# Reading a minibinder's interface with a Treponema glyoxylase

The target is a Treponema glyoxylase of beta-lactamase superfamily II, or possibly one domain of it: MAQNLKIKTFVNQRAFSCNVYVCSAGECSFIVDLGYYDSEIENYLKTIPPVKFVLQTHGHFDHIMGVNAFAEKNPGVEYYCFNDEIEVITNSRKNGSILAGTFYQPKVNFKTLSEGKINLFGFDIDVIHTPGHTAGSCMFSLENEKVVFTGDTLIETSIGRTDLPTGNENDIYNSLKKIKALTFSDDTEFYFGHGAPFKYVELIKYNSFLS

The starting binder has 71 residues: MDDDFDDFDGFKHFSEETRLSLRRLQKMYFFLDEIADEAREDGDVAGYYIVSEMQQDIRAMQFLVLELANQ

Predicted complex (target, then binder):
């Protein structure tokens, strides 16, 4: 039975960062791509069920730089990334933070995911490995809720760049073929790492890489 | 907003000038959201694409600001 998933998107108004998705249903909440953490997000968390876990679509610094501040104030939360992405998340050279002069490293332990269906705290999640932007980039599909979190594999009208560490152009085009072979209803909502969400019918219209 | 959180979780070591530059570019990014919203409402696919590309350029400029500040 599908849960009534509420998604609140936070976008850093002061500096470059990804979309932070705070998701809640029933008695449990989770976050996708914890790119920053501030008092606005903290105050919002007080109004929803406890956050039990964090999903990272990939490990670039603008998607992980909120993890340490969040973990400091929110003990007992589980952190997940795709198995091939642990090398990116934990390495300031590969996550890009060293190029930005910040040397960011998460202080939490990430549990690793493999491709396929999992259940986390009552949420049925299909982990779809979509390498190309990074080696361990993945999408999280919640089929019951008709929601897909794409990270930076897809960004509105475009696809993620492939020229950063662990990026690979051949991989992203193979991942696009994989995505085209999947079935989504027209009203499935795609939440990107950056920008506004599209319904699947809009995604096909606006993103020529998927046509 | 609480000033303790305004240090950008890992950007606090940059100068105020660098942080201001990042904020100004971020404001330009969100101004373009208004134009993108209008294009989407009008069904203007080409217009939406152009604005989205401009927003990606702004993100690239923010990364360059960080690189230059880091030397």

The site is mostly loops, with hydrophobic patches around target Phe16, Met65 and Phe198 and charges at target Arg14, Glu156 and Glu202. The binder meets it with an N-terminal loop and two helices. All structures and binding effects here are computed estimates that only experiments could confirm.

Each variant mutates the best binder so far, called the parent, and its mutations are kept only if it becomes the new parent.

## Y49V and S52R

Binder Tyr49 rests on target Thr157, and binder Ser52 hydrogen-bonds to target Glu156 and Thr157. Would you expect Y49V and S52R to push affinity up or down?

Up, by prediction, and this variant becomes the parent. Val49 keeps the Thr157 contact, while Arg52 lies against both target residues and forms a salt bridge with Glu156. That charge pairing plausibly helps, though the mutations are not tested separately.

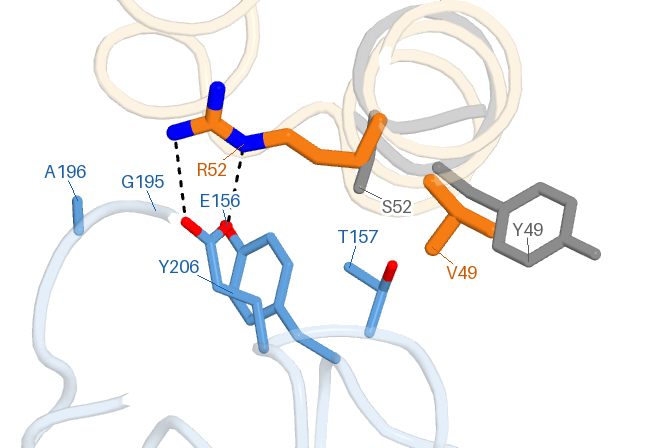
S52R and Y49V near target Glu156 and Thr157, with old side chains gray, new ones orange and target residues blue. In every panel, a dashed line is a polar contact in that particular model; the text goes by what most predictions agree on, which may be fewer bonds.

## L22D and Y48F

Binder Leu22 grazes target Arg14. Binder Tyr48 hydrogen-bonds to target Glu156 and lies against Thr157, Phe198 and Tyr206. With L22D and Y48F, is binding increased, decreased or unchanged?

Predicted binding is greatly decreased. Phe48 keeps the packing but has no hydroxyl to offer Glu156, and Asp22 only skims the target. The lost hydrogen bond is a likely cause, although binder Gln26 also switches partners.

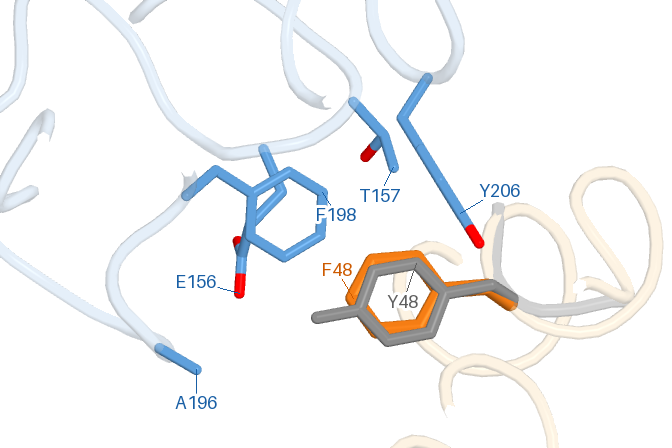
Y48F near target Glu156, Phe198 and Tyr206.

## F11Y, V45S and E67R

Binder Phe11 sits on target Met65, binder Val45 on target Tyr206, and binder Glu67 just reaches target Leu99. If the binder carried F11Y, V45S and E67R, would binding get stronger?

No, it is predicted to weaken sharply. The new residues keep those neighbors, and Tyr11 adds target Phe16, but binder Phe8 leaves Met65. All three mutations put polar groups beside hydrophobic surfaces, which may be costly.

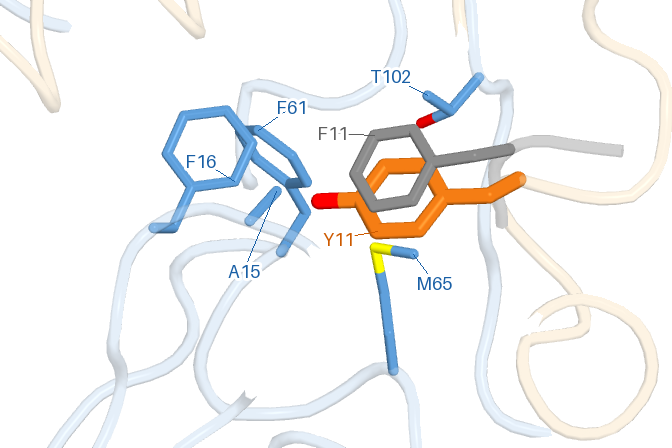
F11Y near target Phe16 and Met65.

## D4S and Y48V

Binder Asp4 touches target Arg14 and hydrogen-bonds to it through the backbone, while binder Tyr48 spans target Glu156 and Phe198. Do D4S and Y48V raise, lower or preserve binding?

They lower predicted binding greatly, leaving no reliable pose to inspect. Valine has neither tyrosine's reach nor its hydroxyl, a plausible handicap, but D4S may contribute too.

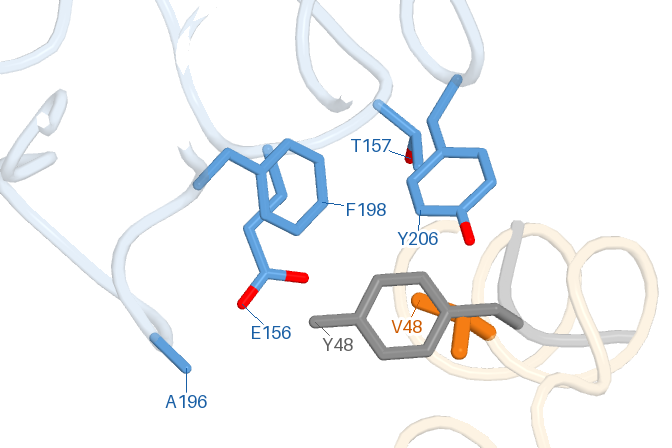
Y48V near target Glu156, Phe198 and Tyr206.

## G10V and Y48W

The backbone of binder Gly10 hydrogen-bonds to target Thr102, and the hydroxyl of binder Tyr48 to target Glu156. Which way do you think G10V and Y48W move affinity?

Down, in the model. Val10 trades its hydrogen bond for contact with target Met65 and Tyr104. Trp48 holds target Phe198 and Tyr206 but loses Glu156 and Thr157, suggesting that a larger ring cannot replace tyrosine's polar tip.

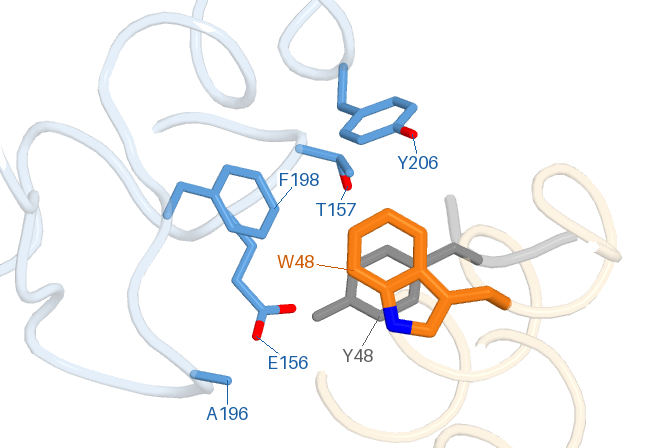
Y48W near target Glu156, Thr157, Phe198 and Tyr206.

## L22A, R52K and L66E

Binder Leu22 brushes target Arg14, binder Arg52 pairs with target Glu156, and binder Leu66 covers target Phe16 and Ala100. How would you classify the effect of L22A, R52K and L66E?

As a large predicted decrease, with no trustworthy pose. Lysine preserves the charge at 52, whereas Glu66 brings a charge to a hydrophobic patch. That makes L66E a suspect, though no single mutation can be blamed.

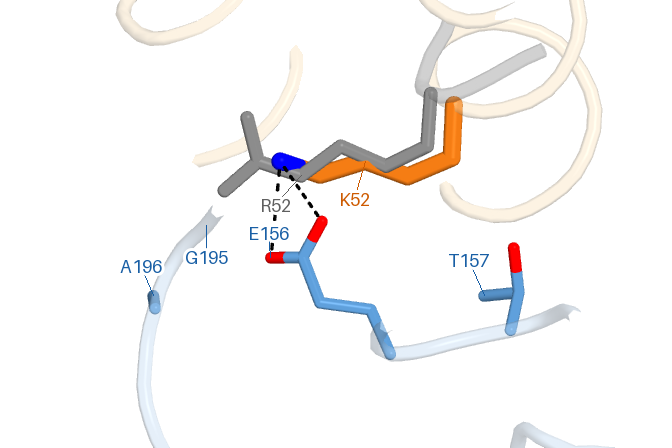
R52K near target Glu156 and Thr157.

## F30L, Q62K and E67I

Binder Phe30 contacts target Val11 and Gln13. Binder Gln62 touches target Ala15 and hydrogen-bonds to the Phe16 backbone, and binder Glu67 skims target Leu99. Would F30L, Q62K and E67I strengthen binding?

No, predicted binding stays about the same, so the parent stands. Leu30 keeps only Gln13, Lys62 touches Phe16 without the hydrogen bond, and Ile67 settles onto Leu99. Gains and losses may cancel.

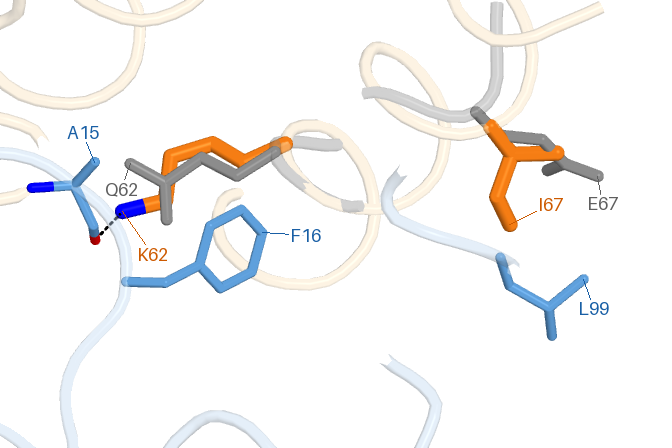
Q62K and E67I near target Ala15, Phe16 and Leu99.

## D4E and F11I

Binder Asp4 lies against target Arg14, and binder Phe11 against target Met65. Consider D4E and F11I: is binding raised, lowered or preserved?

Lowered, according to the prediction. Neither new residue keeps a steady hold on the target. Isoleucine is hydrophobic but may lack the ring's reach and flat surface.

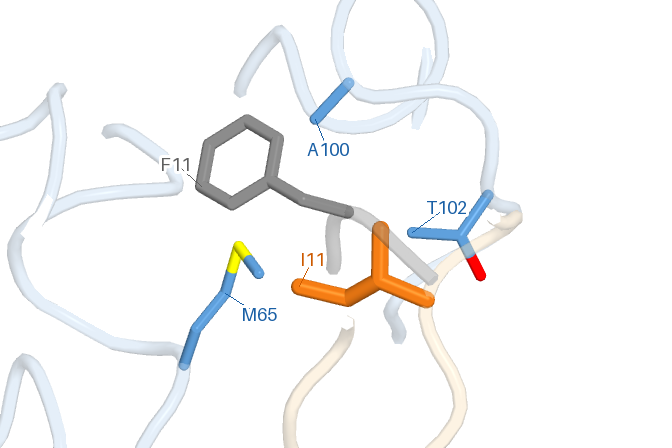
F11I near target Met65 and Thr102, with the old binder laid onto the new pose.

## F5V and F30Q

Binder Phe5 leans on target Arg14, and binder Phe30 on target Val11 and Gln13. What is your guess for F5V and F30Q, affinity up or down?

Predicted affinity goes up, making this the new parent. Val5 has no lasting target contact, but Gln30 hydrogen-bonds to Gln13, as binder Gln26 now does too. An amide probably suits this polar neighbor better than a ring, although F5V may share the credit.

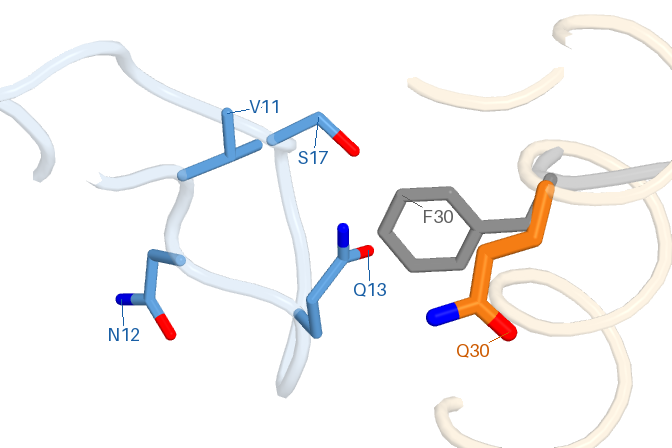
F30Q near target Val11 and Gln13.

## M1N, D4E and E67V

In this parent, binder Met1 and Asp4 make no steady target contact, and binder Glu67 sits at the fringe of target Leu99. Is binding increased, decreased or unchanged by M1N, D4E and E67V?

Increased, in the model, and the variant becomes the parent. Asn1 and Glu4 remain unengaged. Val67 nestles against Leu99, binder Asn70 gains a hydrogen bond to that residue's backbone, and binder Phe11 and Phe14 reach target Thr102. A small hydrophobic side chain may fit well here, but Arg67 and Ile67 also touch Leu99 in variants that bring no gain, so that contact alone is an incomplete explanation.

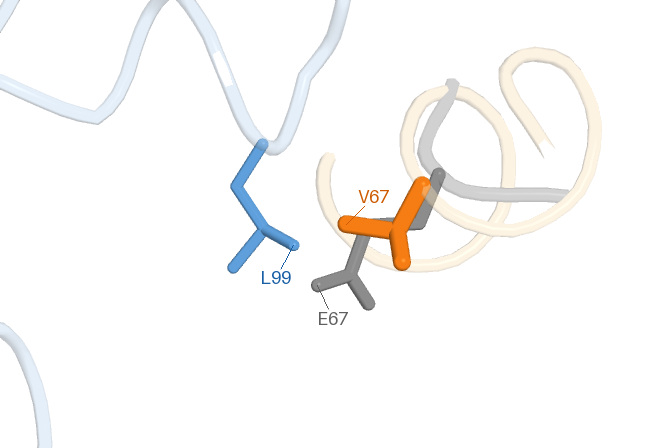
E67V beside target Leu99.

## Q26K and R40Q

Binder Gln26 hydrogen-bonds to target Gln13 and Ser17. Binder Arg40 forms a salt bridge with target Glu202, hydrogen-bonds to the Pro197 backbone and rests on Phe198. If the binder carried Q26K and R40Q, would it hold more tightly?

No, predicted binding is far weaker, and no dependable pose emerges. Lysine cannot accept hydrogen bonds as an amide does, and glutamine cannot form a salt bridge, so either mutation could matter.

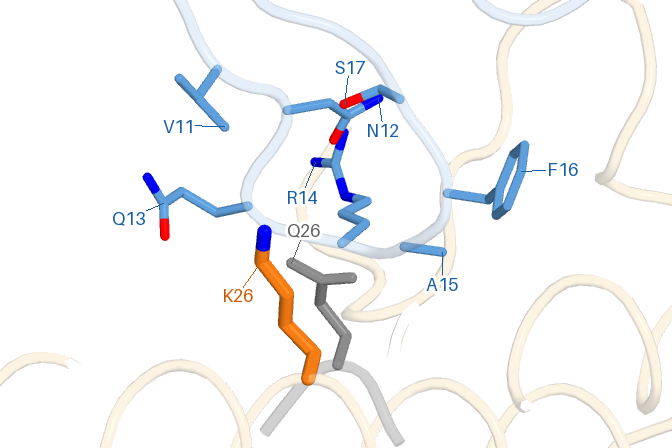
Q26K near target Gln13 and Ser17.

## R40P and Y48F

Binder Arg40 and Tyr48 both touch target Phe198, while engaging target Glu202 and Glu156 respectively. Do R40P and Y48F raise, lower or preserve binding?

They lower it steeply, by prediction. Pro40 makes only a backbone hydrogen bond to target Tyr206, and Phe48 retains just target Thr157 and Phe198. Both glutamates lose these partners, and proline may also distort the first helix.

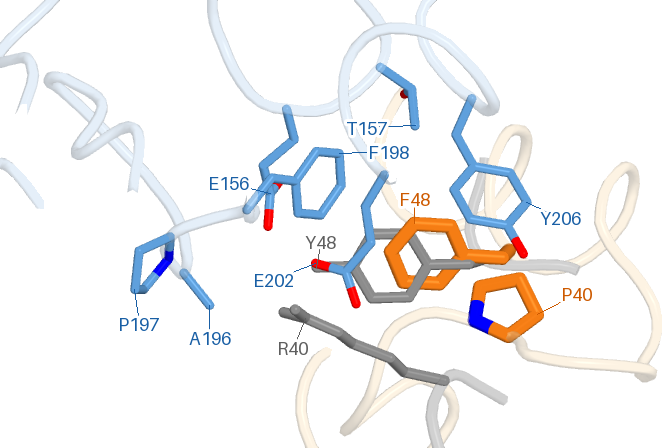
Y48F and R40P near target Glu156, Phe198 and Glu202.

## F14W and L66S

Binder Phe14 lies over target Gly101 and Thr102, and binder Leu66 over target Phe16 and Ala100. In your view, do F14W and L66S push affinity up or down?

The computed affinity goes down. Trp14 shifts to Phe16 and Ala100, hydrogen-bonding to the latter's backbone. Ser66 keeps only Ala100, and binder Phe63 also loses Phe16. The new bond apparently fails to repay the disturbed hydrophobic packing.

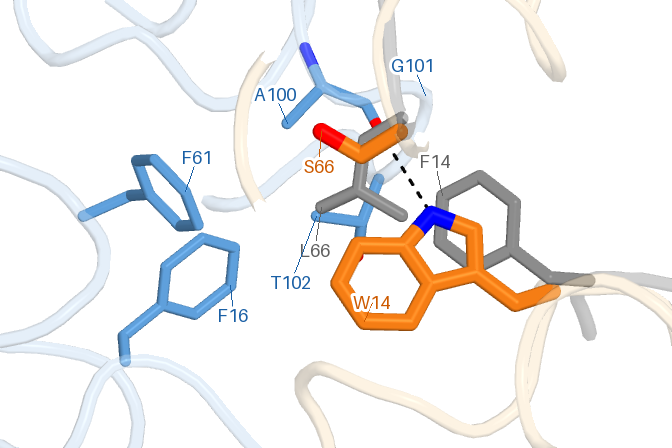
F14W and L66S near target Phe16, Ala100 and Thr102.

## F14L and R59G

Binder Phe14 covers target Gly101 and Thr102, while binder Arg59 stretches along target Phe16 and His194. Would you class binding with F14L and R59G as increased, decreased or unchanged?

Decreased, the model suggests. Leu14 has no steady contact, and Gly59 hardly reaches Phe16. Both mutations remove contact surface, and glycine may loosen the second helix.

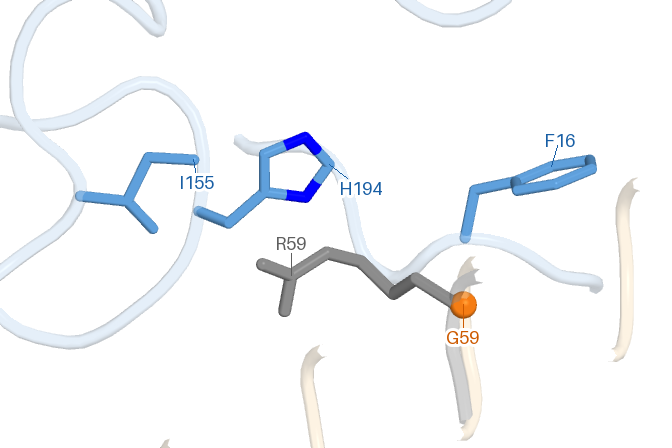
R59G near target Phe16 and His194.

## F11E and L66M

Binder Phe11 now sits among target Arg14, Ala15, Phe16, Met65 and Thr102, and binder Leu66 touches target Phe16 and Ala100. Would F11E and L66M make binding stronger?

No, it is expected to weaken instead. Met66 keeps leucine's contacts, but Glu11 disengages and binder Phe14 loses its hold too. A carboxylate probably suits this largely hydrophobic spot poorly, despite the nearby arginine.

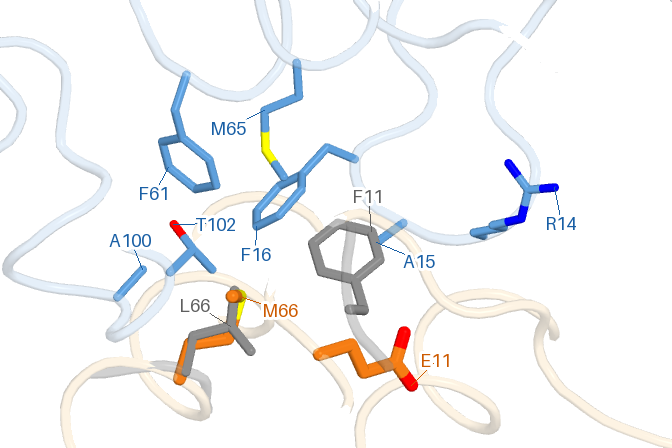
L66M and F11E near target Phe16, Met65 and Ala100.

## D7K and R59A

Binder Asp7 hydrogen-bonds to the backbone of target Ser39, close to the like-charged Glu42. Binder Arg59 rests on target Phe16 and His194. Consider D7K and R59A: do they raise, lower or preserve binding?

They lower predicted binding. Lys7 forms no steady contact, even with Glu42, and Ala59 only grazes Phe16. Since alanine favors helices, the setbacks at 59 may reflect lost reach more than helix stability, though both come with another mutation.

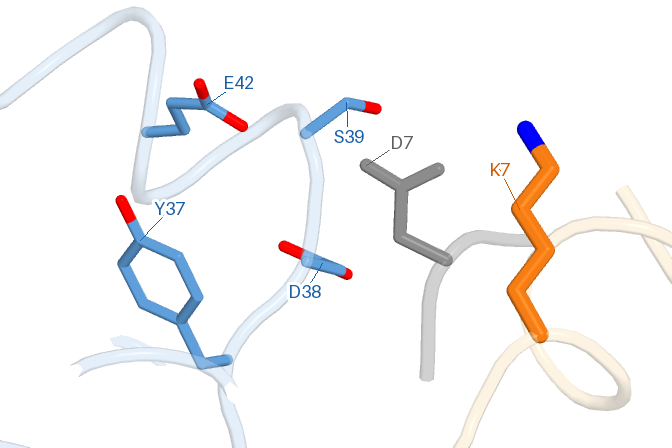
D7K near target Ser39 and Glu42.

## What this target wants

The best design carries M1N, D4E, F5V, F30Q, Y49V, S52R and E67V: NDDEVDDFDGFKHFSEETRLSLRRLQKMYQFLDEIADEAREDGDVAGYVIVREMQQDIRAMQFLVLVLANQ

It has a confidently modelled interface and is predicted to bind far better than the starting binder.

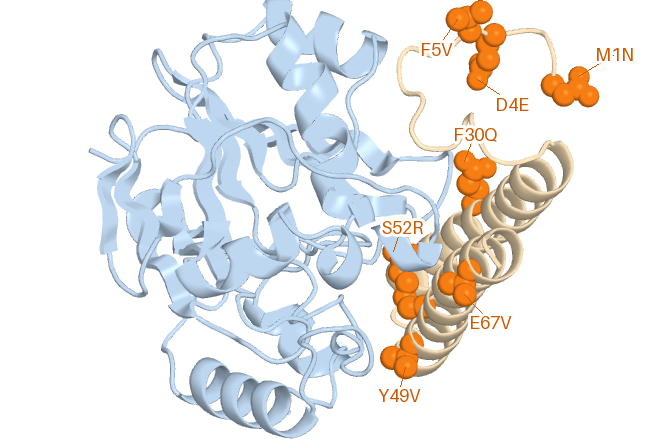
The final complex, with the target pale blue, the binder pale orange and side chains that differ from the start as orange spheres.

Because mutations always come in groups, each preference is an inference. At one end of the site, the predictions favor partners for the target's glutamates: binder Tyr48 and Arg52 for Glu156, and binder Arg40 for Glu202, with Tyr48 and Arg40 also packing against target Phe198. At target Gln13, they favor hydrogen-bonding amides at binder positions 26 and 30.

Around target Phe16, Met65 and the stretch from Leu99 to Thr102, they favor hydrophobic cover from binder Phe11, Phe14, Leu66 and Val67, alongside the unmutated Phe63. They also favor the long side chain of binder Arg59 against target Phe16 and His194.

The predictions argue against replacing binder Tyr48 or Phe11, even with another aromatic residue, against shortening Arg40 or Arg59, and against putting charged or small polar side chains on the hydrophobic patches.